# Mutating a nanobody against an AraC/XylS-type helix-turn-helix protein

The target is an HTH araC/xylS-type domain-containing protein from Acidobacteriota.

Target sequence: MDPRVELVINYIRKNYNRKLTLAEMAETANLSRFRFSHLFKVHTGTSPERFLTGVRLEKAKHLLETEFLTVKEVMTRVGISDASYFSRRFKEANGVTPGKCRRVSQKQ

Starting nanobody, numbered sequentially along the chain: QVQLQESGGGLVQPGGSLRLSCAASGDTSGILLKGWYRQSPGKQRELVATILLAGDTNHVYSVKGRFTISRENAKNAWYLQMNSLKPEDTGVYYCHAIWFDGPISWGQGTQVTVSS

All structures and effects on binding are computed, not measured.

## Round 1

T50A, D56N and N58L, all in CDR2, are predicted to weaken binding sharply. The mutant cannot be placed reliably on the target. In the parent, Thr50 hydrogen-bonds to the backbone of target Thr44, Asp56 forms salt bridges with target Arg50 and Arg89, and Asn58 rests against target Gly45. Removing both the hydroxyl and the charge may be too costly.

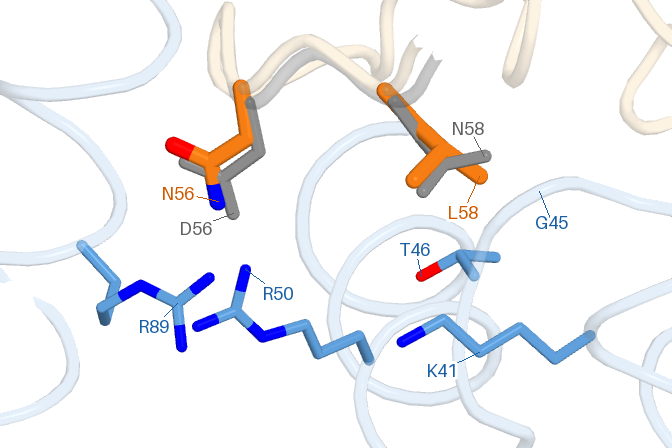
N58L and D56N near target Gly45, Arg50 and Arg89, with old side chains gray, new ones orange and target residues blue. In every panel, a dashed line is a polar contact in that particular model; only those that persist from model to model count as bonds in the text.

## Round 2

L52A and A54V leave computed binding about level, and the parent is kept. Ala52 gives up most of the leucine's contact with target Thr46, while Val54 reaches target Thr53 and Arg89. The salt bridge from binder Asp56 to Arg89 disappears, so it may be dispensable.

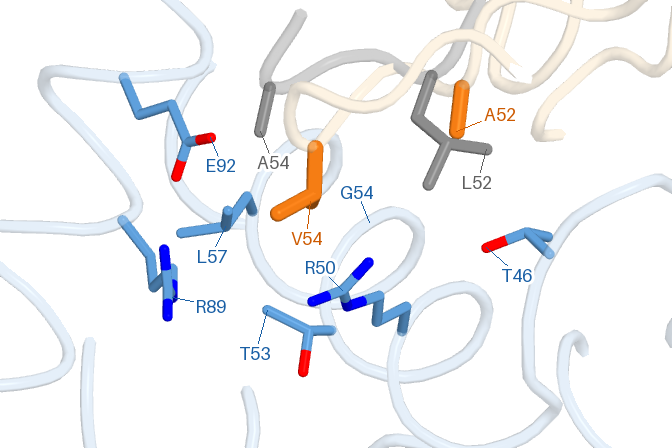
A54V and L52A with target Thr46, Thr53 and Arg89.

## Round 3

With L52M and F100L, no appreciable change in binding is predicted, and neither is retained. Met52 takes over the contact with target Thr46. In CDR3, Leu100 loses target Tyr16 but keeps Val55, Glu58 and Lys59, and its backbone hydrogen-bonds to Arg13. An aromatic ring appears unnecessary here.

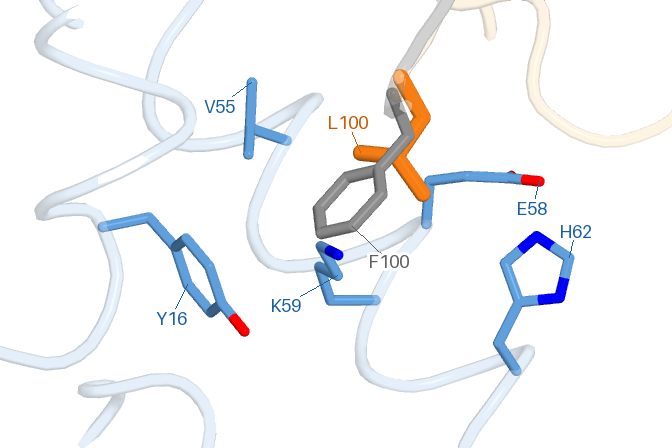
F100L with target Tyr16, Val55, Glu58 and Lys59.

## Round 4

L52N, N58V and G102W are expected to hurt and are dropped. Asn52 only grazes target Thr46 and Arg50, and binder Thr50 loses its hydrogen bond. Val58 still meets target Gly45, and Trp102 preserves the backbone bond to target Arg13. A looser CDR2 is one possible cause.

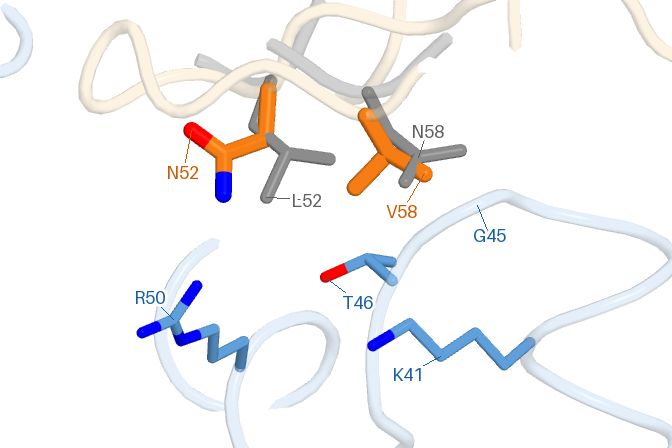
N58V and L52N with target Gly45, Thr46 and Arg50.

## Round 5

Computed binding goes down steeply with G30A, L32R and T50W, and no dependable complex emerges. In the parent's CDR1, the Gly30 backbone hydrogen-bonds to target Glu58, and Leu32 lies against target Phe51, Val55 and Glu58. Arginine probably suits this largely nonpolar patch poorly, and tryptophan may not fit in place of binder Thr50.

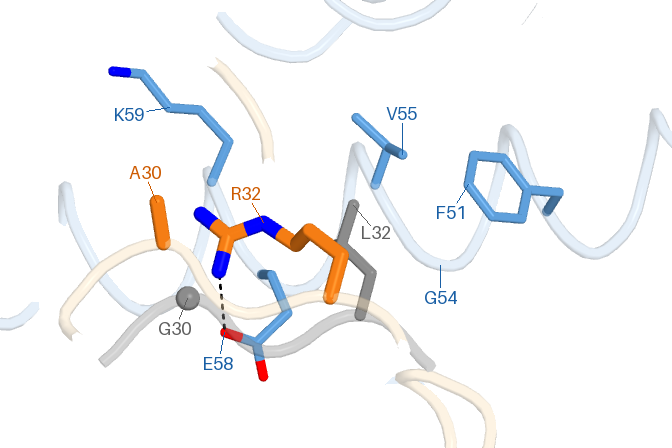
L32R and G30A with target Phe51, Val55 and Glu58.

## Round 6

S29A, L33S and L53N are predicted to weaken binding, so the parent stands. Position 29 remains marginal. Ser33 loses target Phe51 and most of Thr44, while Asn53 keeps only faint contacts where leucine met target Leu57, Glu58 and Ala93. Reduced hydrophobic burial is a plausible cause, although binder Thr50 also loses its hydrogen bond.

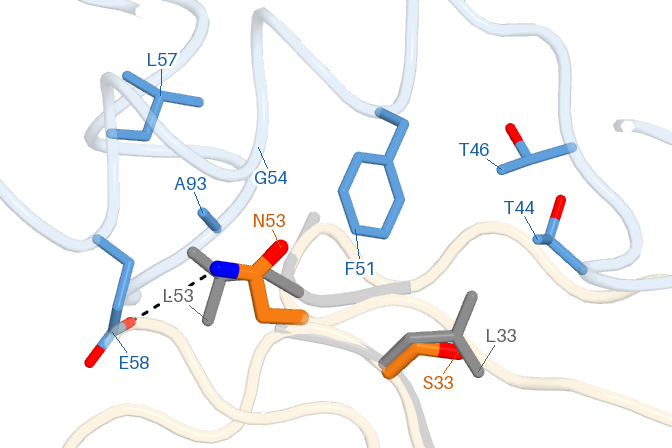
L53N and L33S with target Thr44, Phe51, Leu57 and Ala93.

## Round 7

L33I, L53D and W99V are expected to make little difference and are not adopted. Ile33 keeps target Phe51, and Val99 retains the backbone bond to target Arg13, which needs no particular side chain. Asp53 brings a negative charge close to target Glu58, and binder Thr50 loses its hydrogen bond, yet the combination tolerates both.

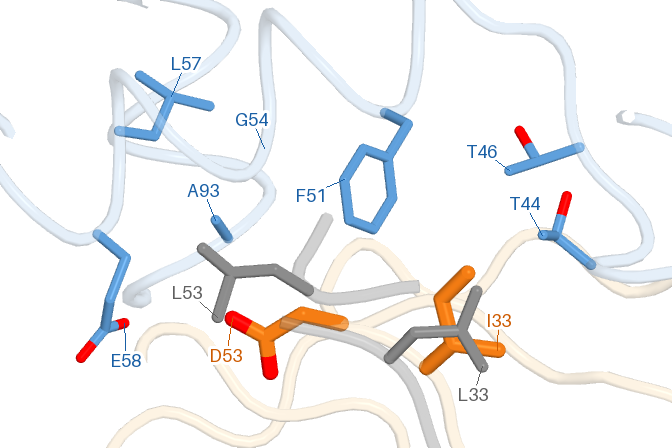
L53D and L33I with target Thr44, Phe51 and Glu58.

## Round 8

G30I, L32W and I98E are predicted to weaken binding greatly, leaving no trustworthy binding mode. In the parent, Ile98 of CDR3 sits against target Ile9 and Phe51, where a carboxylate would be costly to bury. The larger residues at binder positions 30 and 32 may also crowd the surface around target Glu58.

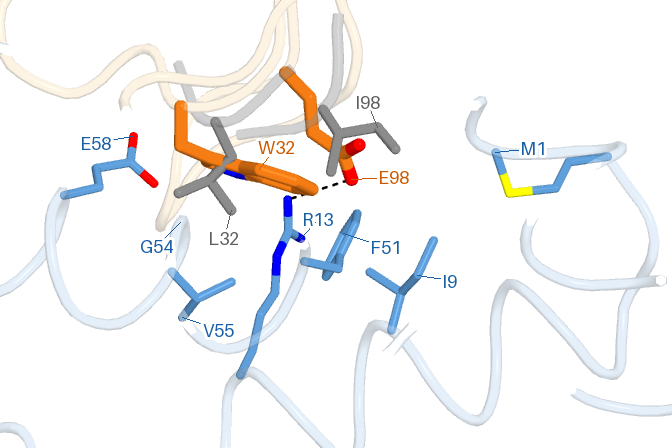
L32W and I98E with target Ile9, Phe51 and Val55.

## Round 9

Computed binding holds roughly steady with L53D, H96L and P103T, and the parent stays. Binder positions 96 and 103 have little or no target contact before or after. Asp53 again approaches target Glu58, and the backbone bonds from binder Gly30 and Trp99 lapse. Leucine at 53 seems replaceable despite its contacts.

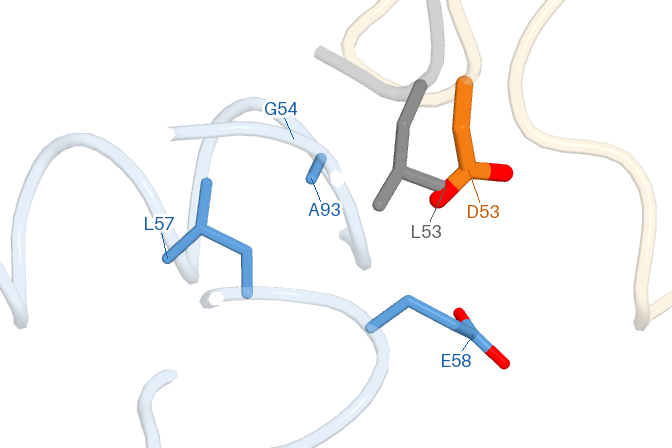
L53D with target Gly54, Leu57, Glu58 and Ala93.

## Round 10

T50F and L53F are expected to hurt badly, and the model finds no reliable fit. Phe50 lacks the hydroxyl that bonds to target Thr44, and Phe53 adds bulk near target Leu57 and Ala93. Rounds 1 and 5 also replaced binder Thr50 and ended similarly, which points to that position without isolating it.

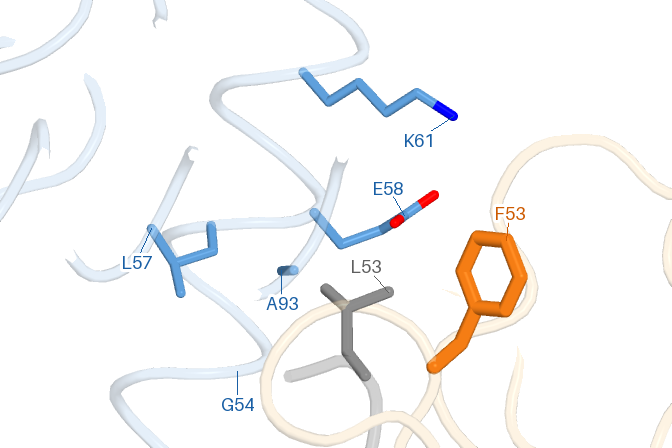
L53F with target Leu57, Glu58 and Ala93.

## Round 11

L52S, A54W and N58R produce no clear shift in predicted binding and are set aside. Ser52 leaves target Thr46. Trp54 spreads across target Arg50, Thr53, Gly54, Leu57, Glu92 and Ala93, and Arg58 adds target Lys41. The broader footprint may be offset by losses, including binder Thr50's hydrogen bond and Ile98's contact with target Ile9.

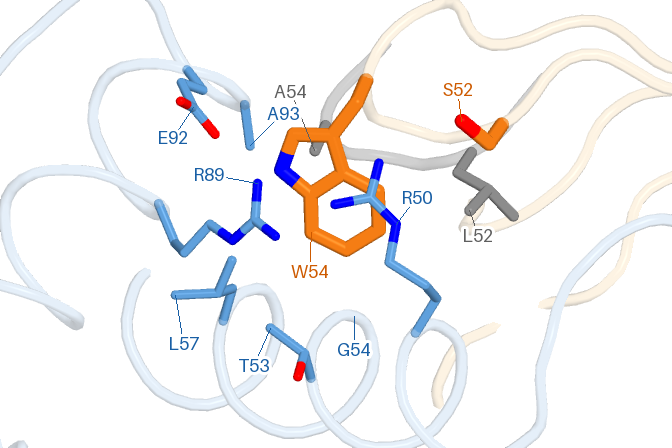
A54W and L52S with target Arg50, Thr53, Leu57 and Ala93.

## Round 12

With N58S and I98L, computed binding goes down, and both are discarded. Ser58 gains a hydrogen bond to the backbone of target Gly45, and Leu98 keeps target Ile9 and Phe51. Binder Asp56 loses target Arg89, but that was tolerated earlier, so the contacts do not explain the decline.

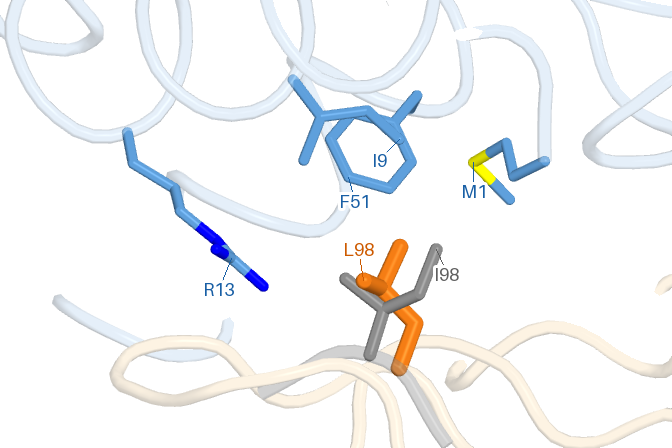
I98L with target Ile9, Arg13 and Phe51.

## Round 13

I98Q and F100Y are predicted to weaken binding considerably. Gln98 still touches target Phe51 but loses Ile9. Tyr100 keeps target Glu58 and Lys59 and gains a backbone bond to Arg13, but loses Tyr16 and Val55. Both mutations add polar groups to hydrophobic contacts, a likely source of the penalty.

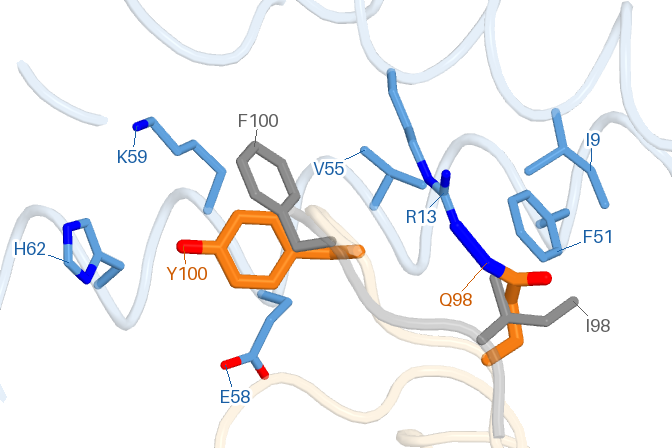
F100Y and I98Q with target Ile9, Phe51, Val55 and Lys59.

## Round 14

L32F, L52E and F100W are expected to hurt and are not kept. Phe32 adds target Gly54, Glu52 hydrogen-bonds to target Thr46 and pairs with Arg50, and Trp100 extends to target His62. However, binder Gly30 loses its bond to target Glu58, and binder Thr50 switches from target Thr44 to Gly45. The larger rings may displace the loops.

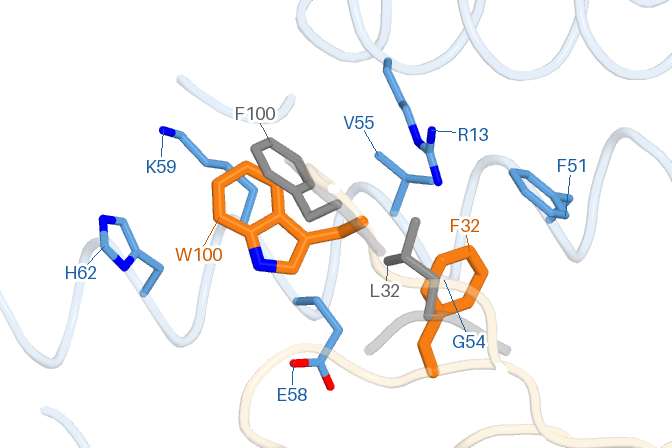
F100W and L32F with target Phe51, Gly54, Val55 and His62.

## Round 15

Computed binding falls heavily with D56A and I98E, and the mutant has no well-defined placement. Ala56 removes the charge that pairs with target Arg50 and Arg89, while Glu98 introduces one where isoleucine meets target Ile9 and Phe51. Either mismatch could be responsible.

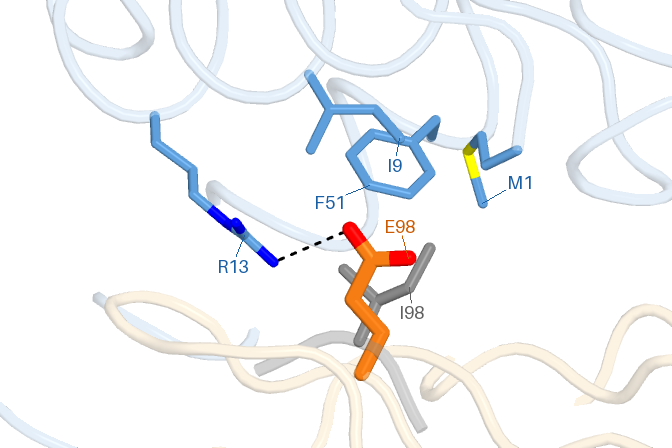
I98E with target Ile9, Arg13 and Phe51.

## Round 16

G30A and P103E are predicted to weaken binding, and the parent remains. Ala30 only brushes target Glu58, losing glycine's backbone bond, and Glu103 makes no lasting contact. Target Arg13 trades binder Trp99 for Asp101 as a partner. Glycine and proline both influence backbone shape, so altered loop geometry is a possible explanation.

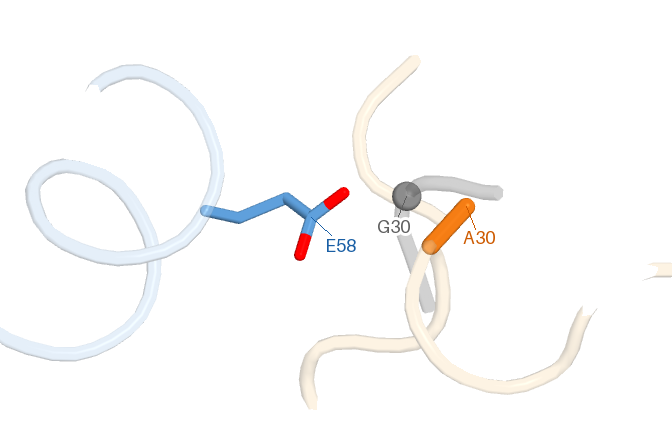
G30A beside target Glu58.

## Round 17

L32F and F100M are expected to hurt and are rejected. Phe32 touches target Phe51 and Gly54 but loses Val55 and Glu58, and binder Gly30 again loses its bond. Met100 keeps the same side-chain partners as Leu100 in round 3, which makes the ring at 32 the likelier cause.

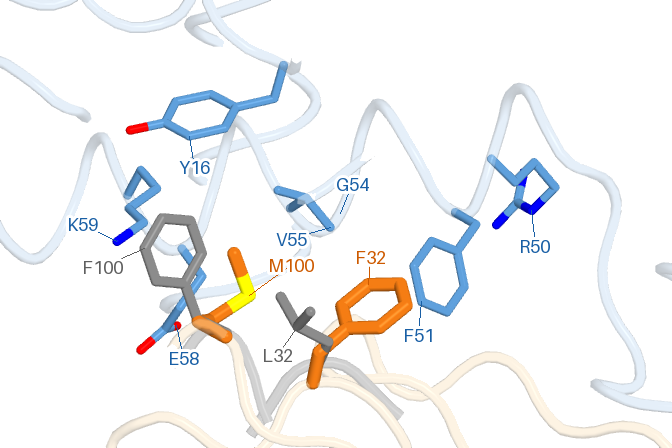
F100M and L32F with target Phe51, Gly54, Val55 and Glu58.

## Round 18

I31L, A54G and F100L are predicted to strengthen binding, and this mutant becomes the parent. Leu31 newly grazes target Glu58, Gly54 stays marginal near target Glu92 and Ala93, and Leu100 behaves as in round 3. Binder Leu52 gains target Arg50, and binder Leu53 shifts from target Glu58 to Gly54. Glycine may let CDR2 settle differently, but no mutation is isolated.

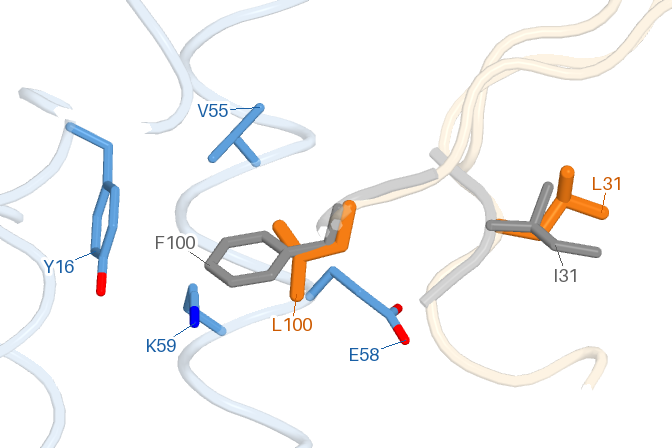
F100L and I31L with target Tyr16, Val55, Glu58 and Lys59.

## Round 19

With K34L and L53E added to the new parent, computed binding goes up, and both are carried forward. Position 34 has no persistent target contact as either residue. Glu53 keeps target Gly54 but loses Ala93. Binder Leu32 gains target Arg13 and binder Ile104 gains target Ile9, while Leu100 loses target Val55. The benefit may be indirect, since neither new side chain adds a contact.

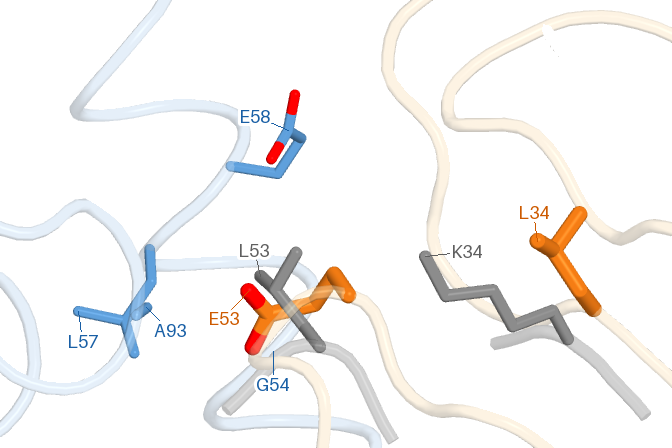
L53E with target Gly54, Leu57, Glu58 and Ala93.

## Final design

The best design carries I31L, K34L, L53E, A54G and F100L. It is predicted to bind far more strongly than the starting nanobody, and its interface is modelled with confidence.

Final sequence: QVQLQESGGGLVQPGGSLRLSCAASGDTSGLLLLGWYRQSPGKQRELVATILEGGDTNHVYSVKGRFTISRENAKNAWYLQMNSLKPEDTGVYYCHAIWLDGPISWGQGTQVTVSS

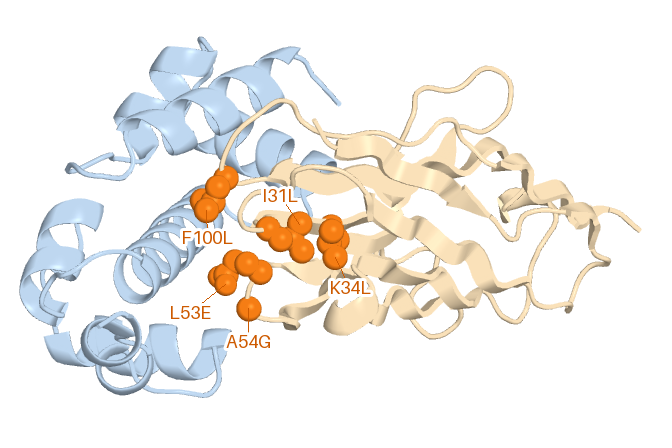
The final complex, with the target pale blue, the binder pale orange and side chains that differ from the start as orange spheres.

## What the target favors

The predictions favor medium-sized aliphatic side chains on the target's helical patch of Ile9, Phe51 and Val55. Binder Ile98 and Leu32 cover it, with Leu33, Leu100 and Ile104 nearby. Every variant with a polar or charged residue at 98, or an aromatic or charged one at 32, has weaker computed binding, as does the variant with leucine at 98. Because mutations came in groups, these preferences are inferences.

Polar contacts surround this patch. Binder Tyr37 and Thr50 hydrogen-bond to the backbone of target His43 and Thr44, the CDR3 backbone at 99 and 102 bonds to target Arg13, and binder Asp56 pairs with target Arg50. The predictions favor keeping a small hydroxyl-bearing residue at 50, an acid at 56 and glycine at 30. The salt bridge to target Arg89 appears optional.

Binder positions 52 to 54 are more permissive, with leucine, glutamate and glycine in the best design. Enlarging side chains simply to touch more of the target brings no predicted gain. The main things to avoid are polar groups on the hydrophobic patch, bulky rings at binder positions 32 and 50, and loss of the charge at 56.